Editing an antibody Fv against a Mycobacteroides chagasin-domain protein

The target is the proteinase inhibitor I42 chagasin domain-containing protein from Mycobacteroides.

Target sequence: MRGWGLAVLLVGAVGCSSPVEQVSPSRTPVSSPGADVVATDFDNGGRVQLRVGQVFDIVLADDYETTNCQWHDKNGYDWAVLQPLGSLYDPHKKPPDGSQNATYTSRFTAKGPGAVHVTLSEEDNAYPPRVARSFSIDVDVTTESVNS

Starting Fv, with the heavy chain (HC) and light chain (LC) each numbered sequentially: VH: EVQLQESGPSLVKPSQTLSLTCSVTGDSISGRKWSWIRKFPGNKLEYMGYIQGKRIYYYHPSLKSRISITRDTSKNQYYLQLNSVTTEDTATYYCASEFLDVWGAGTTVTVSS VL: DIVLTQSPATLSVTPGDSVSLSCRASQSVKSALHWYQQKSHESPRLLIKYANELASGIPSRFSGSGSGTDFTLSINSVETEDFGMYFCQQFYGYPWTFGGGTKLEIK

Modelled complex:
């Protein structure tokens, strides 16, 4: 005899359906205090160049209040080249797409010369996680330190 | 300086719910990642999961059906609940910051009849 | 899961000796590896970040080296306060995992 209704009550698995694709996003400037270089949703699949010592932010719309999915850094890149400094979910910072969504920021410092591929996934909490959206960017770091 | 401190019962009976509190000082918990880790007898460490914002995450798949992580930003606290405990859940429980660079002091929980 | 294997399990030394502790990963973790010290009845204390970067407030007798799969924590001239457990931990792949530890004890 099995009582099975309890297993289907995992809210996270239900809440990460495919998000509504953004409707014609508006480009607004994104302030990221303390960052030398900023990438946004509009830079997905792109490339950025950094100098050793620069601070780099990836600033994404975070839809979890509507989708129940949240951004995660997938790691797997060489931290001797690009070193993560932390992440912040800010429900009060408006994302560049102009929506009512919040903002997820992942911050890095350029540690040493090389190239890395950074991937973030917007995921539910299932195992394995279901992915609603992904973001990736190629990051090239050179040895010349920039005096800001 | 960020500081974390765990609190909760030291003894829990099998099949009950283990409930722990992490009190954070020196920074706001809002929007940052905050972790739970446990250390079993025999020095085995296990990453349990984290919370960021309002989102509950637990990472270890063996805990998925039993774990809940929550927060109260007005008290600057976050919480661990582990349901249906067994003696295998006896461990020292730690809270920690995102990259495990700041840890709480730890609280030892024994699951025993 | 990425398995971290630490050796030796126990290392007995006299204060003043210089020692090396090993951590080996089952697959490359690049440089995403931390070292922790844990003394009896204390929480883990971060010693080395990102394989080779000394954490704030840690004495310079500690150092880390290695990348990929093989990592070393070195202590030049062990002091009596250094006895305890040492753990490595990887951040390269989920789930994040820890080594089984090395106990540094007085001879």
């Amino acid at each position: 005899m099995r009582g099975w209704g309890l297993a289907v009550l995992l809210v996270g698995a239900v809440g990460c359906s495919s998000p509504v694709e953004q409707v014609s996003p508006s480009r607004t400037p994104v302030s990221s205090p303390g960052a030398d270089v900023v990438a946004t949703d509009f830079d997905n699949g792109g490339r950025v160049q950094l100098r050793v010592g620069q601070v780099f932010d990836i600033v994404l719309a975070d839809d979890y209040e509507t989708t129940n999915c949240q951004w995660h850094d997938k790691n797997g890149y060489d931290w001797a080249v690009l070193q993560p400094l932390g992440s912040l979910y800010d429900p009060h910072k408006k994302p560049p797409d102009g929506s009512q969504n919040a903002t997820y920021t992942s911050r890095f410092t350029a540690k040493g010369p090389g190239a890395v591929h950074v991937t973030l996934s917007e995921e539910d909490n299932a195992y394995p996680p279901r992915v609603a959206r992904s973001f990736s960017i190629d990051v090239d770091v050179t040895t010349e330190s920039v005096n800001s | 300086e960020v500081q974390l401190q765990e609190s909760g019962p030291s003894l829990v009976k099998p099949s009950q719910t283990l409930s722990l509190t992490c009190s954070v000082t020196g920074d706001s918990i809002s929007g940052r990642k905050w972790s739970w880790i446990r250390k079993f007898p025999g020095n085995k460490l296990e990453y349990m999961g984290y919370i960021q914002g309002k989102r509950i995450y637990y990472y270890h798949p063996s805990l998925k059906s039993r774990i809940s992580i929550t927060r109260d930003t007005s008290k600057n606290q976050y919480y661990l609940q582990l349901n249906s405990v067994t003696t295998e859940d006896t461990a020292t429980y730690y809270c920690a910051s995102e990259f495990l660079d700041v840890w709480g002091a730890g609280t030892t929980v024994t699951v025993s009849s | 899961d990425i398995v971290l294997t630490q050796s030796p399990a126990t290392l007995s030394v006299t204060p003043g000796d210089s020692v090396s502790l090993s951590c080996r990963a089952s697959q490359s973790v690049k440089s995403a590896l931390h070292w922790y010290q844990q003394k009896s009845h204390e929480s883990p204390r971060l010693l080395i970040k990102y394989a080779n970067e000394l954490a704030s407030g840690i004495p310079s007798r500690f150092s880390g080296s290695g990348s990929g799969t093989d990592f070393t924590l070195s202590i030049n001239s062990v002091e009596t306060e250094d006895f305890g457990m040492y753990f490595c931990q990887q951040f390269y792949g989920y789930p994040w995992t820890f080594g089984g530890g090395t106990k540094l004890e007085i001879k």

All structures and outcomes here are computational predictions, and none has been checked by experiment.

1. HC G31V, in CDR-H1, is predicted to strongly destabilize the complex relative to the starting design, which serves as the first template. HC Gly31 hydrogen bonds to target Tyr89, backbone to backbone. Valine keeps that bond and adds contact with target Leu88, so no lost contact explains the result. A branched side chain may crowd this spot or strain the loop. The template keeps glycine.

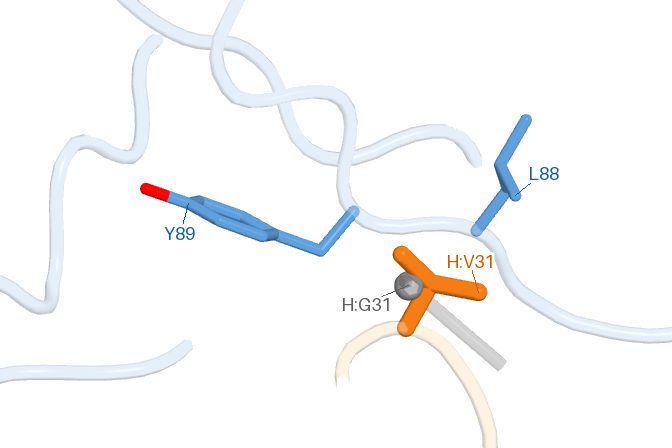
HC G31V beside target Leu88 and Tyr89, with the old side chain in gray, the new one in orange and target residues in blue. Here and below, any dashes link polar atoms that lie close in one sampled model; the text follows the consensus of the predictions, so the two can differ.

2. LC F91M and LC W96Y, both in CDR-L3, are together predicted to stabilize the complex. Like the phenylalanine before it, LC Met91 rests against target Trp79 and bonds through its backbone to target Asn75, while either ring at LC 96 only grazes Asn75. The gains appear elsewhere: HC Gln52 bonds to the backbone of target Ser87, and LC Tyr94 meets target His72. A flexible methionine and a smaller ring may let nearby loops settle, though this round cannot separate their effects. Both edits enter the template.

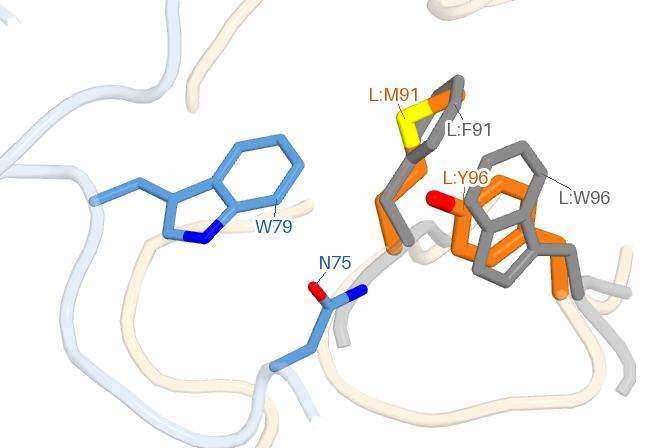
LC F91M and LC W96Y with target Asn75 and Trp79.

3. LC G93D, in CDR-L3, leaves predicted stability about the same. The glycine brushes target Asn75, and the aspartate brushes target Lys74 without forming a salt bridge. HC Arg55 gains contact with target Asn125, but HC Ile56 loses its backbone bond to that residue, and HC Phe99 and LC Tyr94 slip off target Trp79 and His72, respectively. The rearrangement brings no net benefit, and the edit is dropped.

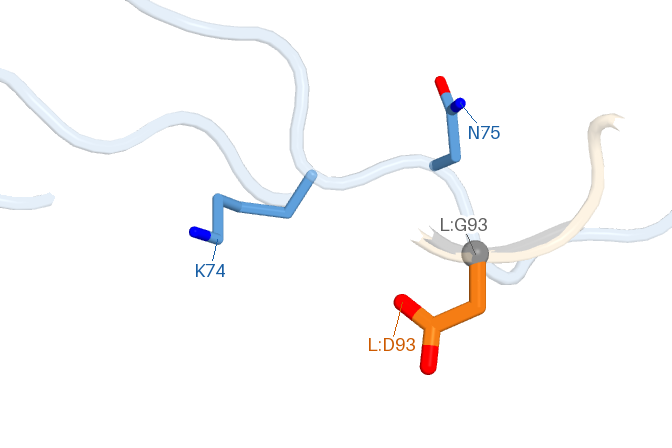
LC G93D near target Lys74 and Asn75.

4. With HC G31S, the prediction is a much less stable complex. Serine, like valine, preserves the backbone bond to target Tyr89 and touches target Leu88. Meanwhile HC Arg32 loses Leu88, HC Gln52 loses its bond to the target Ser87 backbone, and the salt bridge from HC Lys54 to target Glu65 breaks. Since even a small polar side chain is costly, this position probably needs glycine's minimal size or backbone freedom. The template is unchanged.

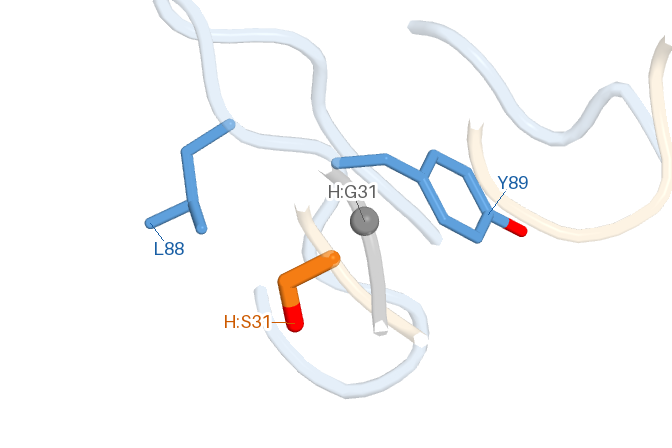
HC G31S alongside target Leu88 and Tyr89.

5. Pairing HC Y50Q with HC Q52S in CDR-H2 is predicted to destabilize the complex. HC Tyr50 lies against target His72 and hydrogen bonds to it, whereas glutamine finds no lasting partner. HC Gln52 bonds to the backbone and side chain of target Ser87, while the shorter serine only skims target Gln70. HC Lys33 picks up target Asp73, Ser87 and Tyr104, but other bonds disappear, including that from HC Glu98 to Ser87. The new polar contacts apparently cannot cover the losses, and neither edit is kept.

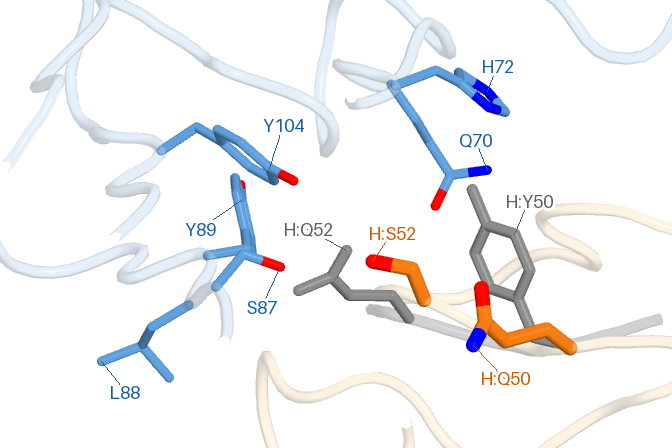
HC Y50Q and HC Q52S among target residues including Gln70, His72, Ser87 and Tyr104.

6. LC Y96D is predicted to destabilize the complex. The tyrosine has only marginal contact with target Asn75, and aspartate has no steady target contact, so little is lost directly. Position 96 usually lies where LC meets HC, and an aromatic ring may support the binding loops there in a way that a small charged group cannot. Tyrosine stays in the template.

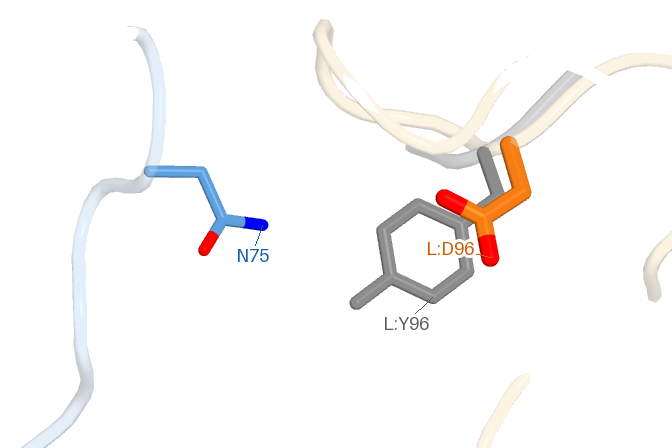
LC Y96D next to target Asn75.

7. Combining HC Q52T with LC K30H, in CDR-L1, gives a large predicted destabilization. In the template, HC Gln52 bonds to target Ser87 and LC Lys30 leans on target Asp78. The variant yields no reliable bound structure, so its contacts cannot be read. Threonine's shorter reach or the loss of a full positive charge beside Asp78 could be responsible. Both edits are set aside.

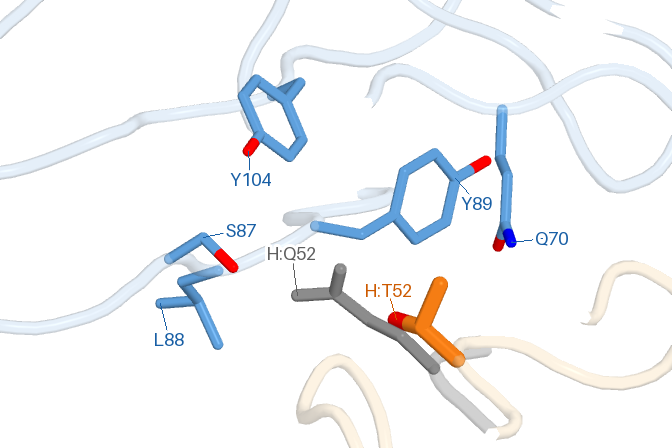
HC Q52T with target Gln70, Ser87, Leu88, Tyr89 and Tyr104.

8. HC G53Y, in CDR-H2, is predicted to stabilize the complex. Glycine scarcely reaches target Gln70 and Tyr89. Tyrosine nestles against both, extends to target Tyr64 and Pro91, and hydrogen bonds to target Glu65. The likely reason is that it fills an open space whose aromatic and proline surfaces suit a flat ring, with an acidic partner available for the hydroxyl. The edit joins the template.

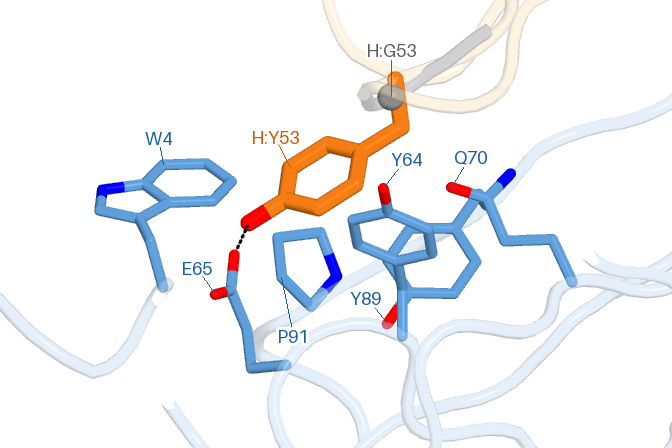
HC G53Y among target residues including Tyr64, Glu65, Gln70, Tyr89 and Pro91.

9. Predicted stability hardly moves with LC Y50W in CDR-L2. Either ring sits against target Trp79 and Gln83. Tryptophan gives up the tyrosine's hydrogen bond to Gln83, while LC Ser31 gains contact with target Ala80. Aromatic packing seems to matter more here than the hydroxyl does. The template retains tyrosine.

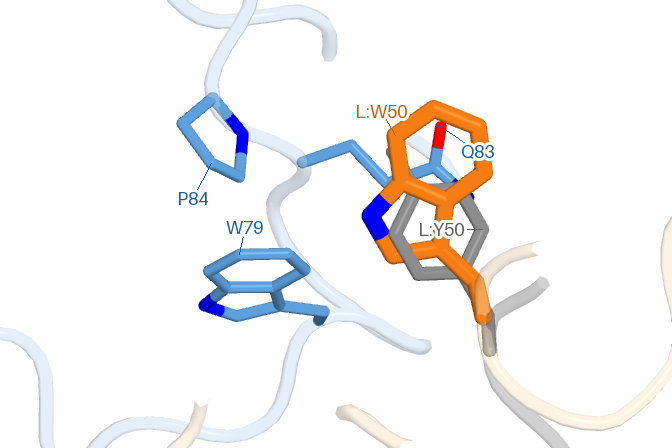
LC Y50W beside target Trp79, Gln83 and Pro84.

10. HC I56L, in CDR-H2, is predicted to be neutral. The isoleucine bonds to target Asn125 through its backbone, and leucine keeps only a glancing contact there. That bond appears to contribute little, and the two similar hydrophobic side chains serve about equally well. The edit is not carried forward.

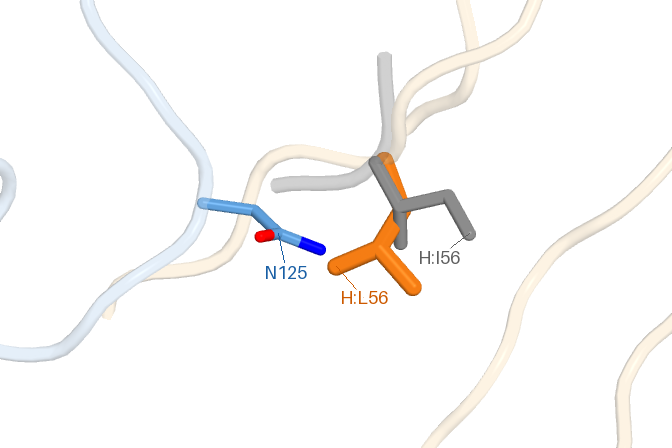
HC I56L near target Asn125.

11. LC S31T, in CDR-L1, makes no appreciable difference to predicted stability. Serine sits at the fringe of target Asp78 and Ala80. Threonine hydrogen bonds to Asp78 and the Ala80 backbone, and also presses against Ala80. The contacts do not explain the flat result, although exposed hydrogen bonds often just replace bonds to water. Serine remains.

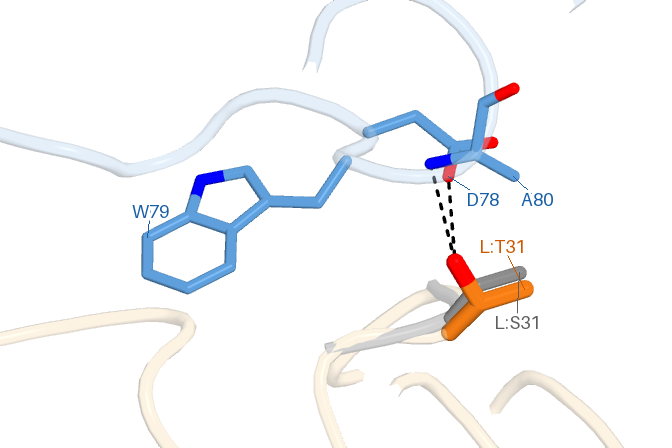
LC S31T with target Asp78, Trp79 and Ala80.

12. Together, HC Q52I and LC Y92H are predicted neither to stabilize nor to destabilize the complex. Isoleucine trades the glutamine's bonds to target Gln70 and Ser87 for packing against target Tyr89 and Tyr104. In CDR-L3, histidine keeps the backbone pairing with target Gly76 but loses a further bond to it, along with contact with target Tyr77. Among other shifts, HC Tyr58 reaches target Tyr127 and HC Tyr53 leaves Gln70. Hydrophobic packing may offset the lost bonds, though the edits could also mask each other. Neither is adopted.

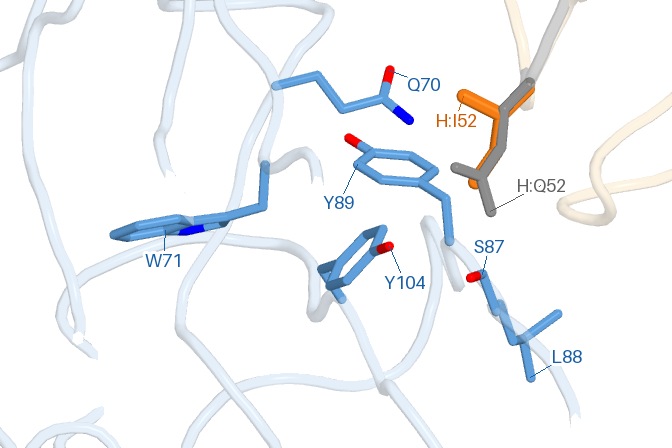
HC Q52I among target residues including Gln70, Ser87, Tyr89 and Tyr104.

13. For HC Y57F, in CDR-H2, the predicted effect is negligible. Phenylalanine lies against target His72 as tyrosine does, suggesting that the ring makes this contact and the hydroxyl is dispensable. HC Tyr53 loses touch with target Gln70 at no evident cost. The template stays as it is.

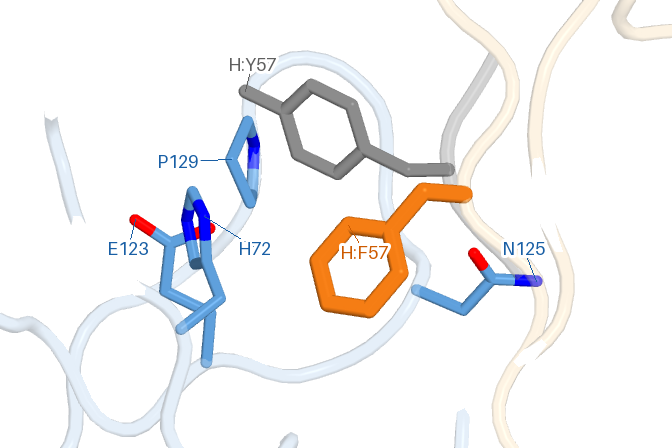
HC Y57F with target His72, Glu123, Asn125 and Pro129.

14. LC Y96W restores the starting residue and leaves the complex about as stable in the prediction. In the current template, LC Tyr96 hydrogen bonds to target Asn75, which tryptophan only grazes. HC Tyr53 and HC Ile56 also lose their contacts with target Gln70 and Asn125, respectively. Either ring seems adequate, which hints that LC F91M matters more in round 2, although HC Tyr53 is now present as well. Tyrosine is retained.

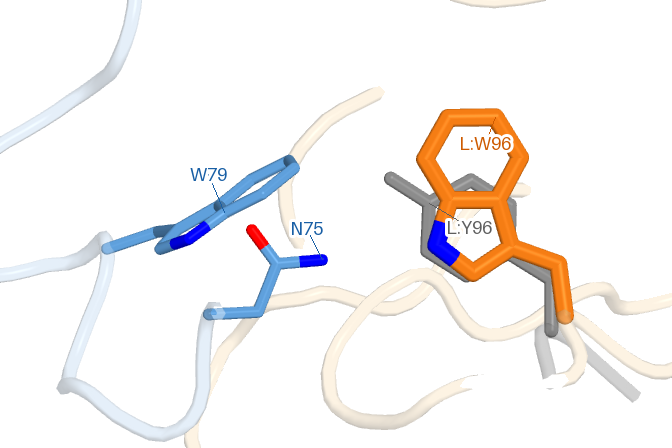
LC Y96W beside target Asn75 and Trp79.

15. HC K33E, in CDR-H1, combined with LC M91G is predicted to destabilize the complex severely. In the template, HC Lys33 lightly touches target Ser87, and LC Met91 contacts target Asn75 and Trp79. The variant cannot be placed on the target with confidence. Glycine removes the side chain that meets Trp79, and glutamate may be repelled by target Asp73, which the lysine reaches in round 5. Either could be the cause, and both edits are discarded.

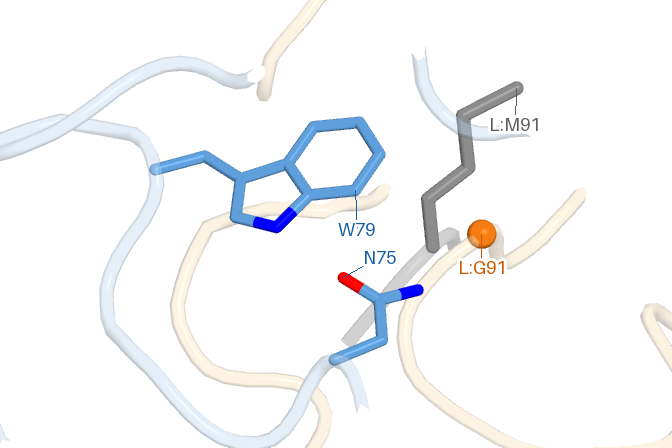
LC M91G near target Asn75 and Trp79.

The best design carries LC F91M, LC W96Y and HC G53Y. It is predicted to form a far more stable complex than the starting Fv, with a confidently modelled interface.

Final sequence: VH: EVQLQESGPSLVKPSQTLSLTCSVTGDSISGRKWSWIRKFPGNKLEYMGYIQYKRIYYYHPSLKSRISITRDTSKNQYYLQLNSVTTEDTATYYCASEFLDVWGAGTTVTVSS VL: DIVLTQSPATLSVTPGDSVSLSCRASQSVKSALHWYQQKSHESPRLLIKYANELASGIPSRFSGSGSGTDFTLSINSVETEDFGMYFCQQMYGYPYTFGGGTKLEIK

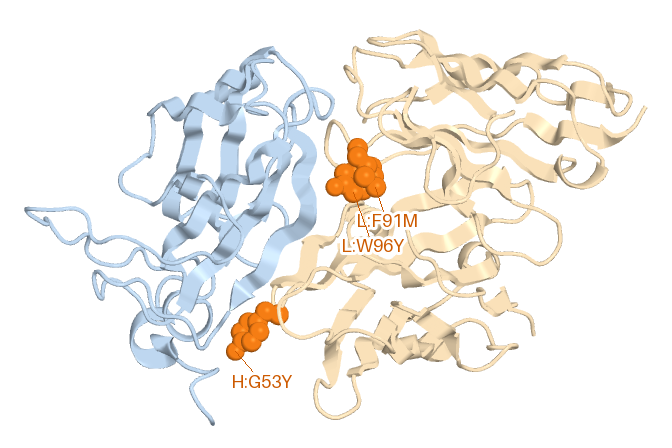
The whole final complex, with the target in pale blue, the Fv in pale orange and the side chains that differ from the start as orange spheres.

On the HC side, the predictions favor glycine at 31, paired with the target Tyr89 backbone, and tyrosine at 53, filling the space among target Tyr64, Tyr89 and Pro91. Aromatic rings at HC 50 and 57 meet target His72. HC Gln52 and Glu98 hydrogen bond to target Ser87, although isoleucine at 52 is tolerated alongside LC Y92H. Salt bridges link HC Lys54, HC Arg55 and LC Glu53 to target Glu65, Glu123 and Lys111, respectively, but no round edits these positions.

Target Trp79 is surrounded by hydrophobic side chains from HC Phe99 and LC Ala32, Tyr50 and Met91, while the CDR-L3 backbone holds target Asn75 and Gly76. Here the predictions favor methionine at LC 91, with either tyrosine or tryptophan at LC 50 and 96. They argue against adding a side chain at HC 31 or placing aspartate at LC 96, and against the pairs HC Y50Q with HC Q52S, HC Q52T with LC K30H, and HC K33E with LC M91G. Filling open space with a well-matched ring does more for predicted stability than adding hydrogen bonds at the edge of the site.